# Designing an antibody Fv against Cas2

The target is the bacterial CRISPR-associated endoribonuclease Cas2.

Target sequence: MKKVTVLVCYDVQVTDADGPRRLRRIARACKDHGVRVQYSVFECVLEPKDWVVLRARLLTELDDSCDSLRFYFLSEDVAKKTEHHGARVPLDVEGPLIV

Starting Fv, with VH and VL each numbered sequentially: VH: QVQLQQSGPRLVRPSQTLSLTCAISGDSVSIFGLGWSWIRQSPSRGLEWLGRTLHIGVRLNEYAVSVKSRITVNPDTSRNQFTLQLNSVTPEDTALYYCARADLKSYNDAFDYWGQGTLVTVSS VL: QSALTQPASVSGSPGQSITISCTGTSSDVGNFNLATWYQQHPDKAPKVLLYYRNKRASGVSSRFSGSKSGNTASLTISGLQAEDQADYHCSSLDIFMRPVFGGGTKLTVL

Predicted starting complex, target first:
Amino acid sequence: MKKVTVLVCYDVQVTDADGPRRLRRIARACKDHGVRVQYSVFECVLEPKDWVVLRARLLTELDDSCDSLRFYFLSEDVAKKTEHHGARVPLDVEGPLIV
Amino acid sequence: QVQLQQSGPRLVRPSQTLSLTCAISGDSVSIFGLGWSWIRQSPSRGLEWLGRTLHIGVRLNEYAVSVKSRITVNPDTSRNQFTLQLNSVTPEDTALYYCARADLKSYNDAFDYWGQGTLVTVSS
Amino acid sequence: QSALTQPASVSGSPGQSITISCTGTSSDVGNFNLATWYQQHPDKAPKVLLYYRNKRASGVSSRFSGSKSGNTASLTISGLQAEDQADYHCSSLDIFMRPVFGGGTKLTVL
Repeated sequence: MKKVTVLVCYDVQVTDADGPRRLRRIARACKDHGVRVQYSVFECVLEPKDWVVLRARLLTELDDSCDSLRFYFLSEDVAKKTEHHGARVPLDVEGPLIV
Repeated sequence: QVQLQQSGPRLVRPSQTLSLTCAISGDSVSIFGLGWSWIRQSPSRGLEWLGRTLHIGVRLNEYAVSVKSRITVNPDTSRNQFTLQLNSVTPEDTALYYCARADLKSYNDAFDYWGQGTLVTVSS
Repeated sequence: QSALTQPASVSGSPGQSITISCTGTSSDVGNFNLATWYQQHPDKAPKVLLYYRNKRASGVSSRFSGSKSGNTASLTISGLQAEDQADYHCSSLDIFMRPVFGGGTKLTVL
């Protein structure tokens, strides 16, 4: 079955009381479906039905008044043209990073 | 300006297949990020989403659990329309049927354009 | 399906504010960051009023506003007018992220 490739990028404001919870839930949703490539960037390769679920989970947790969320639908060729330099982000980072 | 024009029979006998068509103008069934749904309405159950066809780089069709075994929603890019087929109908399928659009980039999952509605009666 | 509970009817007088509730189950349905509200006049298709709980659709009066608390979304209509007499439907997503609707609320303007 043909899959979709989506680069998910988020920026969650953690200075309000609910921010750390939103960040943790957004990161958990992305981690369930993709590979963390930067602290707030995931590469997700999904069945189309699973993308619909992930998208809805992310939009559900997001506070669009202070957070941002971007989806880049990538062709298969773009994945082959990506370079990664430097250390990898730890896989179990789900909450706010050191405040 | 986006318009959805419905067509199809208004009387269907039990056990037959209900087929409806939604013709699209001012837009395209093949545009990325648009979902095209069928929704029905009855006095006893209110609004009920039945299924959709959605383009997100690939085509995804999804159906409500209550009708999943009997329903097909098909896009037709050459005629710029999409169809509903609901098999093995019973009188409980009597309802006002709507087609509707959702633009996932602009309105998320909200249905921002609706067809005029088709009242379908299932009876002998 | 009626996984979302709305009052069957509400009423108000011109100029008043009224609120229509939409309540889902606490664990499975009714996450109202994605809540949508529709207005439906007799013999017409529903028209989107609010989406993403509180954003107004194009052309919708600022008299319409939305909020949420827990698993309950609320539509508030301020400065009630005769033309607001209609059916109002809430919508959200089920646990499989498919659209679900409330049972609808008939608003009467007295």

All structures and binding outcomes here are computer predictions, not measurements.

## Trial 1

Problem: VH F32 rests against target F73, while VL N33 touches target T60 and hydrogen-bonds to its backbone. Relative to the starting design, would VH F32->W + VL N33->K be expected to raise or lower binding?

Solution: Lower it, most likely, so the starting design remains the current lead. Both new residues keep the old contacts, which leaves the loss unexplained.

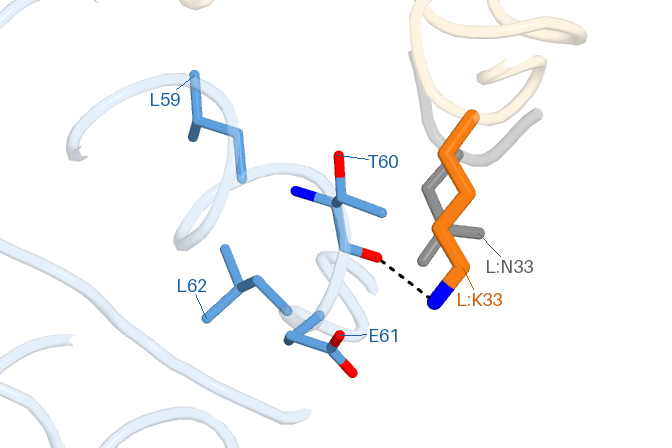
VL N33->K, with the old side chain gray, the new one orange, and target L59, T60, E61 and L62 blue. These views use one predicted model apiece and draw its polar contacts as dashes; a bond that most other predictions lack is treated as absent in the text.

## Trial 2

Problem: VH L104 lies against target R55 and forms a backbone hydrogen bond with it. VL F96 grazes target V53. Does the VH L104->F + VL F96->N variant retain less predicted affinity than the current lead?

Solution: No, it holds more, and both changes carry forward. The contacts stay the same. An aromatic ring may suit the flat, charged end of R55, though the VL change could also contribute.

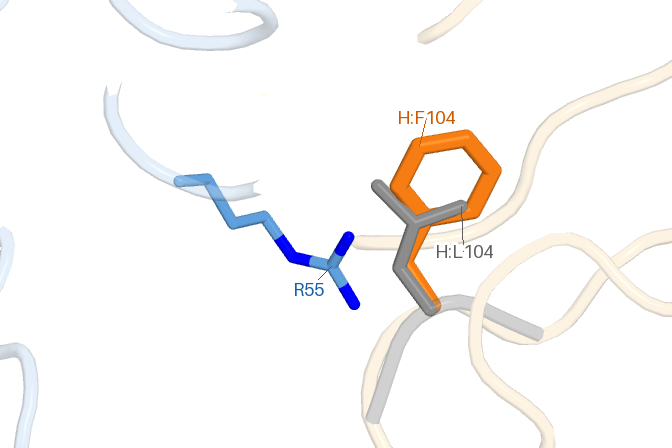
VH L104->F beside target R55.

## Trial 3

Problem: VH I56 touches target P48, VH L60 touches target P48 and K49, and VH N108 hydrogen-bonds to target R55. Does VH I56->M + VH L60->Y + VH N108->D sacrifice predicted binding strength?

Solution: Yes, a great deal, and the current lead stands. VH M56 moves to target W51 and F73, VH Y60 keeps its neighbors, and VH D108 only brushes R55. Losing the P48 packing at VH 56 or the R55 bond may outweigh a bond gained between VL Y52 and the target L62 backbone.

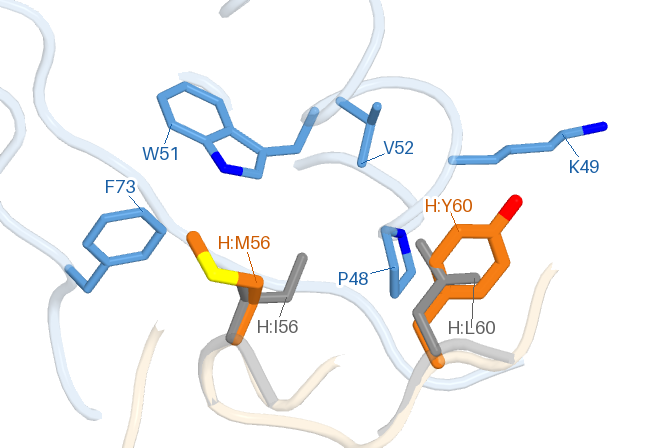
VH I56->M + VH L60->Y among target P48, K49, W51, V52 and F73.

## Trial 4

Problem: Consider VH I56->K + VH N108->S + VL K55->R. The old residues respectively touch target P48, hydrogen-bond to target R55 and form a salt bridge with target D64. Does the set raise, lower or preserve predicted binding?

Solution: It lowers it sharply and is discarded. No reliable bound arrangement emerges, so the contacts cannot be read. Placing a charge beside nonpolar P48 is one possible cause.

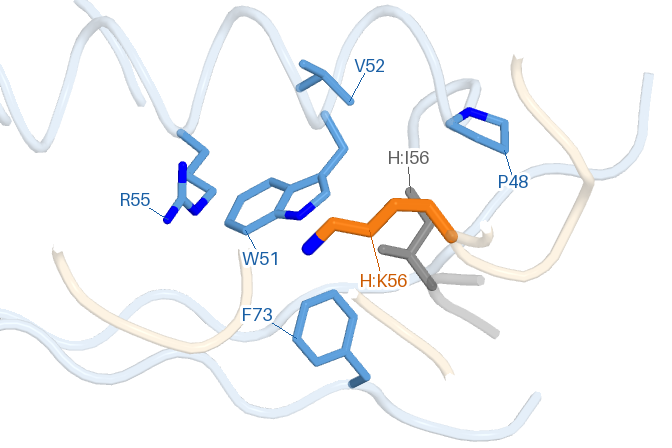
VH I56->K with target P48, W51, V52, R55 and F73.

## Trial 5

Problem: VH R52 grazes target V52, while VH D109 and VL R53 form salt bridges with target R55 and D64, respectively. How does VH R52->I + VH D109->Q + VL R53->T change predicted affinity?

Solution: It probably lowers it, so the current lead stays. VH Q109 offers R55 only a hydrogen bond, VH I52 and VL T53 make no lasting contact, and VL Y52 stops packing against D64. Giving up the negative partner for R55 plausibly contributes.

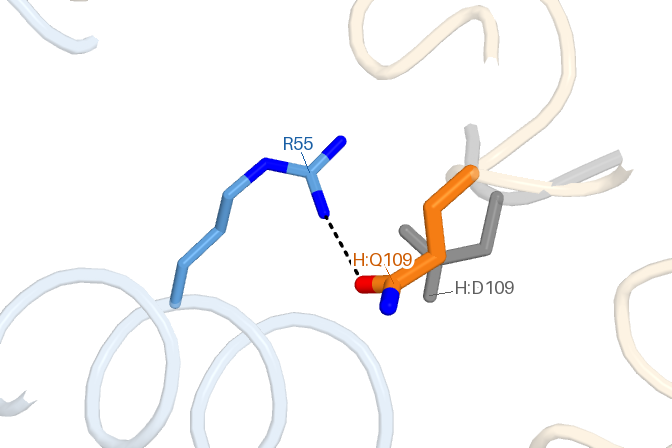
VH D109->Q beside target R55.

## Trial 6

Problem: VL N31 rests on target T60, and VL K55 forms a salt bridge with target D64. Relative to the current lead, would VL N31->Y + VL K55->R be expected to raise or lower binding?

Solution: Lower it, most likely by a wide margin, and neither change is kept. VL R55 preserves the bridge and VH S106 gains a backbone hydrogen bond to target R55. However, VL Y31 only skims target R57 and T60, and VL L34 loses target A56, suggesting a poorer fit along the helix.

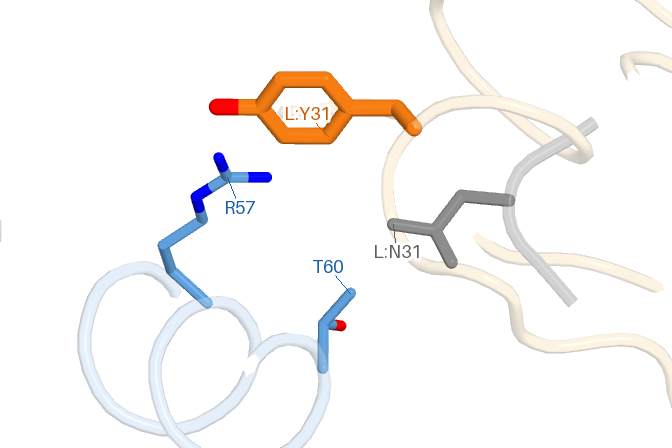
VL N31->Y near target R57 and T60.

## Trial 7

Problem: Neither VH G57 nor VL I95 touches the target consistently. Does the VH G57->L + VL I95->R variant retain less predicted affinity than the current lead?

Solution: Yes, it retains less and is set aside. VH L57 reaches target F73 and VL R95 finds no stable partner, so the contacts do not explain the drop. The VH loop may need glycine's flexibility.

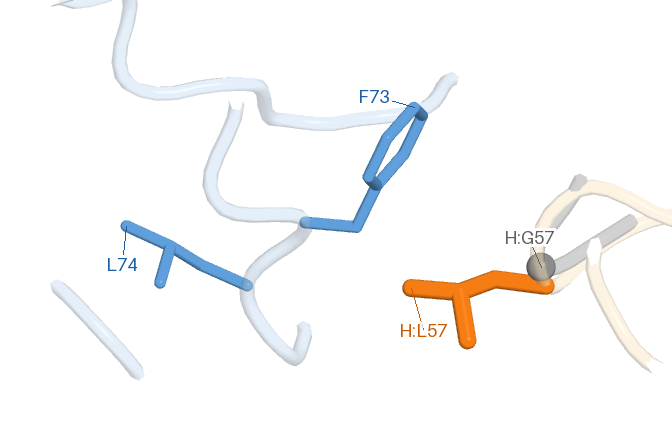
VH G57->L near target F73 and L74.

## Trial 8

Problem: VL L34 sits against target A56 and L59, and VL R53 forms a salt bridge with target D64. Does VL L34->R + VL R53->S sacrifice predicted binding strength?

Solution: Yes, heavily, and the current lead holds. VL R34 merely brushes target A56 and T60, VL S53 has no lasting contact, and VL Y52 comes away from D64. A charged side chain probably suits this nonpolar patch poorly, although its effect is not isolated.

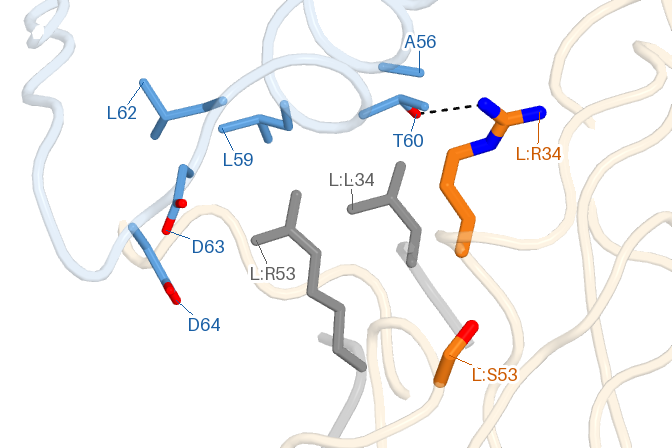
VL L34->R + VL R53->S with target A56, L59, T60, L62, D63 and D64.

## Trial 9

Problem: Consider VH F32->S + VL N31->R + VL M97->A. VH F32 touches target F73, VL N31 touches target T60, and VL M97 covers target V53 and A56. Does the set raise, lower or preserve predicted binding?

Solution: It raises it, and all three changes join the current lead. VH S32 lets go of F73 and VL R31 only grazes T60, but VL A97 fits against target V52 and V53, and VL F32 gains target A56 and R57. VL R53 trades its salt bridge for a hydrogen bond to the target L59 backbone, while VL N33 loses its bond to T60. The small alanine may let VL settle better against the helix.

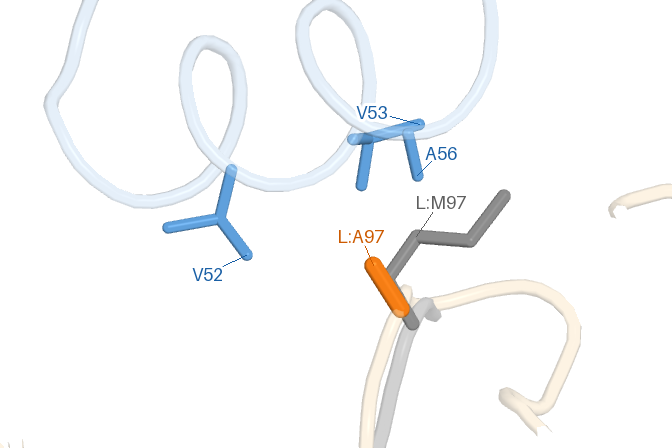
VL M97->A against target V52, V53 and A56.

## Trial 10

Problem: VL R31 grazes target T60, and VL K55 pairs with the charge of target D64. How does VL R31->I + VL K55->H change predicted affinity?

Solution: It probably leaves it about unchanged, and the current lead stays. VL I31 packs against T60, VL N33 regains its bond there, and VL H55 hydrogen-bonds to D64. These contacts may offset losing the salt bridge, the VL F32 packing and the bond from VL R53 to target L59.

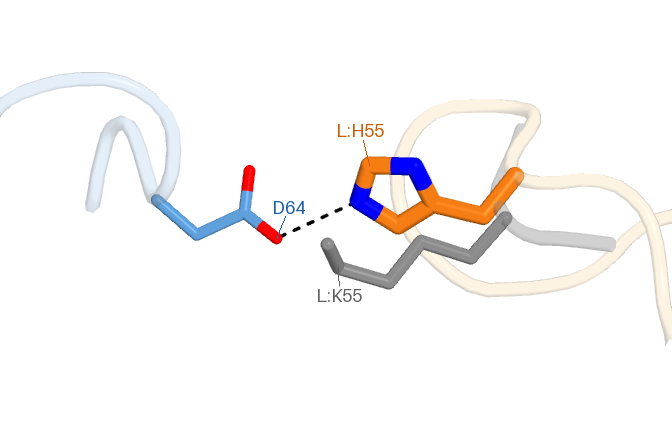
VL K55->H beside target D64.

## Trial 11

Problem: VH D109 forms a salt bridge with target R55. VL Y52 lies against target L59 and D64 and hydrogen-bonds to the L59 backbone. Would VH D109->N + VL Y52->H be expected to raise or lower binding relative to the current lead?

Solution: Lower it, most likely by a lot, so both are dropped. VH N109 loses R55, and VL H52 bonds to the target T60 backbone instead. VH I56 slides from target P48 to W51, V52 and R55, while VH L60 loses target K49 and VL L34 loses target A56. Altering two anchors at once seems to unsettle both chains.

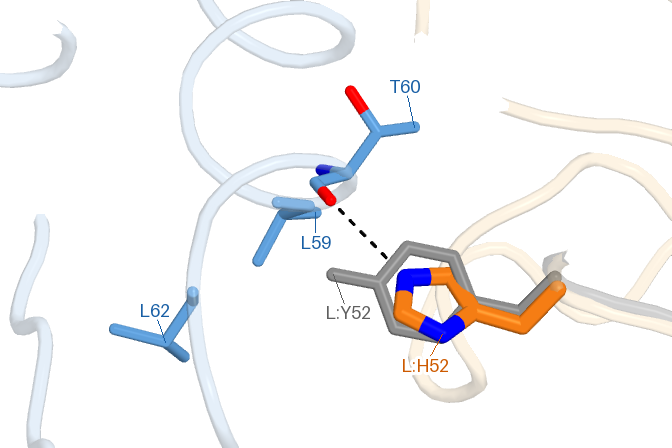
VL Y52->H near target L59, T60 and L62, with the old binder laid onto the new pose.

## Trial 12

Problem: VH F104 meets target R55 through packing and a backbone hydrogen bond, and VL Y52 spans target L59 and D64. Does the VH F104->Y + VL Y52->K variant retain less predicted affinity than the current lead?

Solution: Yes, it retains less and is not adopted. VH Y104 keeps the same contacts. VL K52 keeps the L59 backbone bond and adds a salt bridge to D64, but the tyrosine's packing disappears, as do the bonds from VL R53 to the backbone of target L59, T60 and L62. The added charge pair apparently cannot compensate.

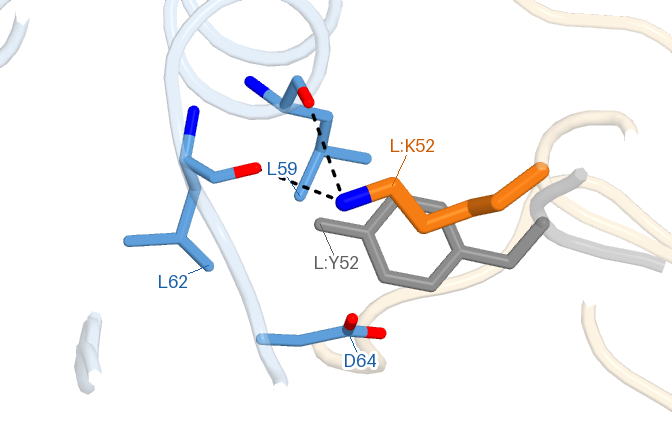
VL Y52->K with target L59, L62 and D64.

## Trial 13

Problem: VL I95 brushes target V53, and VL A97 nestles against target V52 and V53. Does VL I95->L + VL A97->F sacrifice predicted binding strength?

Solution: Yes, severely, and the current lead is kept. The modelled complex is too uncertain to assign contacts. A rigid phenyl ring may not fit where alanine meets the two valines.

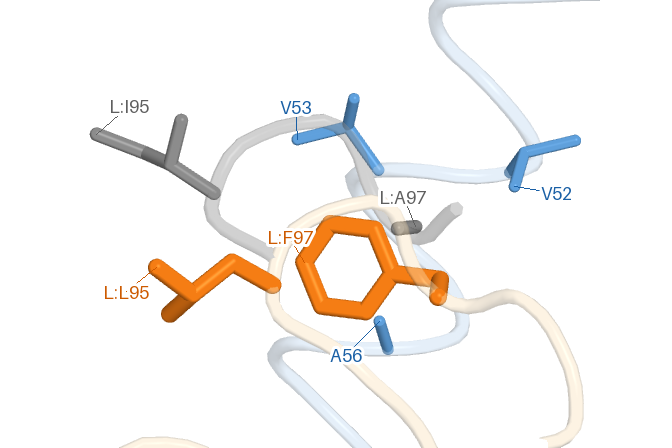
VL I95->L + VL A97->F near target V52, V53 and A56.

## Trial 14

Problem: Consider VH S32->F + VH Y107->I, at two positions currently without stable target contact. Does the pair raise, lower or preserve predicted binding?

Solution: It raises it, and the variant becomes the current lead. VH F32 returns to target F73, and VH I107 packs against target L59 and D64. VH S106 gains a backbone hydrogen bond to target R55, and VL Y52 bonds to the target L62 backbone. Added nonpolar packing probably helps, though neither change can be credited alone.

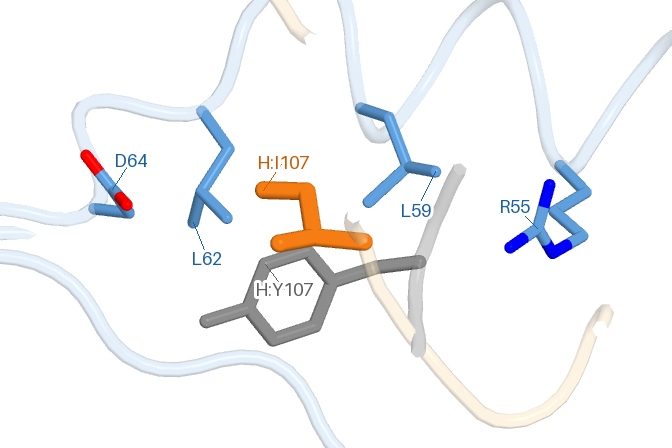
VH Y107->I among target R55, L59, L62 and D64.

## Trial 15

Problem: VH F32 touches target F73, VH I56 touches target P48 and W51, and VL A97 touches target V52 and V53. How does VH F32->A + VH I56->M + VL A97->M change predicted affinity?

Solution: It probably lowers it greatly, so the current lead stands. The binder shifts: VH A32 still meets F73, VH M56 reaches target V4, W51 and F73, and VL M97 meets target V52 and R55. VH V58 loses target P48 and VH L60 loses target K49. The longer methionines may displace the Fv, outweighing new packing by VH F104 and D109.

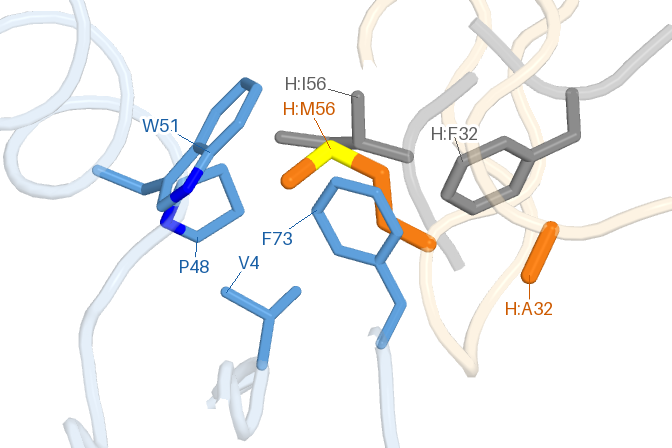
VH I56->M + VH F32->A with target V4, P48, W51 and F73.

## The final design

The best design comes from trial 14 and is predicted to bind far better than the start. It carries VH L104->F + VH Y107->I + VL N31->R + VL F96->N + VL M97->A.

Final sequence: VH: QVQLQQSGPRLVRPSQTLSLTCAISGDSVSIFGLGWSWIRQSPSRGLEWLGRTLHIGVRLNEYAVSVKSRITVNPDTSRNQFTLQLNSVTPEDTALYYCARADFKSINDAFDYWGQGTLVTVSS VL: QSALTQPASVSGSPGQSITISCTGTSSDVGRFNLATWYQQHPDKAPKVLLYYRNKRASGVSSRFSGSKSGNTASLTISGLQAEDQADYHCSSLDINARPVFGGGTKLTVL

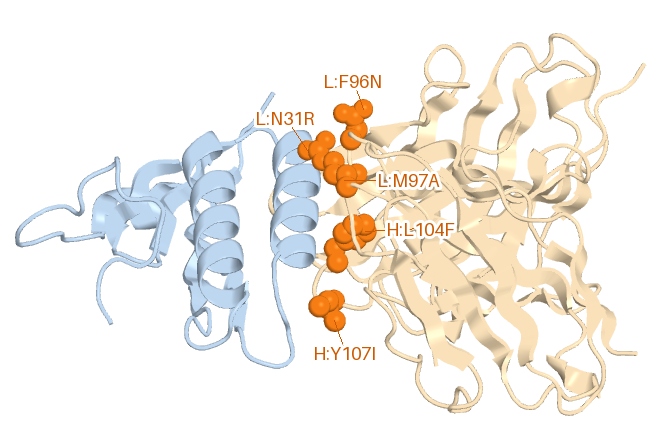
The final complex, with the target pale blue, the binder pale orange and side chains that differ from the start as orange spheres.

## What this target wants

Every trial combines changes, so single-position preferences are inferences. Around target R55, the predictions favor acidic VH D109 and aromatic VH F104, supported by backbone hydrogen bonds. They favor nonpolar side chains along the target's helix: VH I56, V58 and L60 around P48, small VL A97 against V52 and V53, VL F32 and L34 at A56, and VH I107 at L59. Where the helix gives way to a loop, VL Y52 and R53 bond to the target backbone and basic VL K55 pairs with target D64. VH 32 and VL 31 appear more tolerant.

The predictions disfavor variants that neutralize VH D109, replace VL Y52, put a charge at VL 34, lengthen or charge VH 56, or add bulk at VL 97. A new contact alone does not ensure better predicted binding, especially when established ones are lost.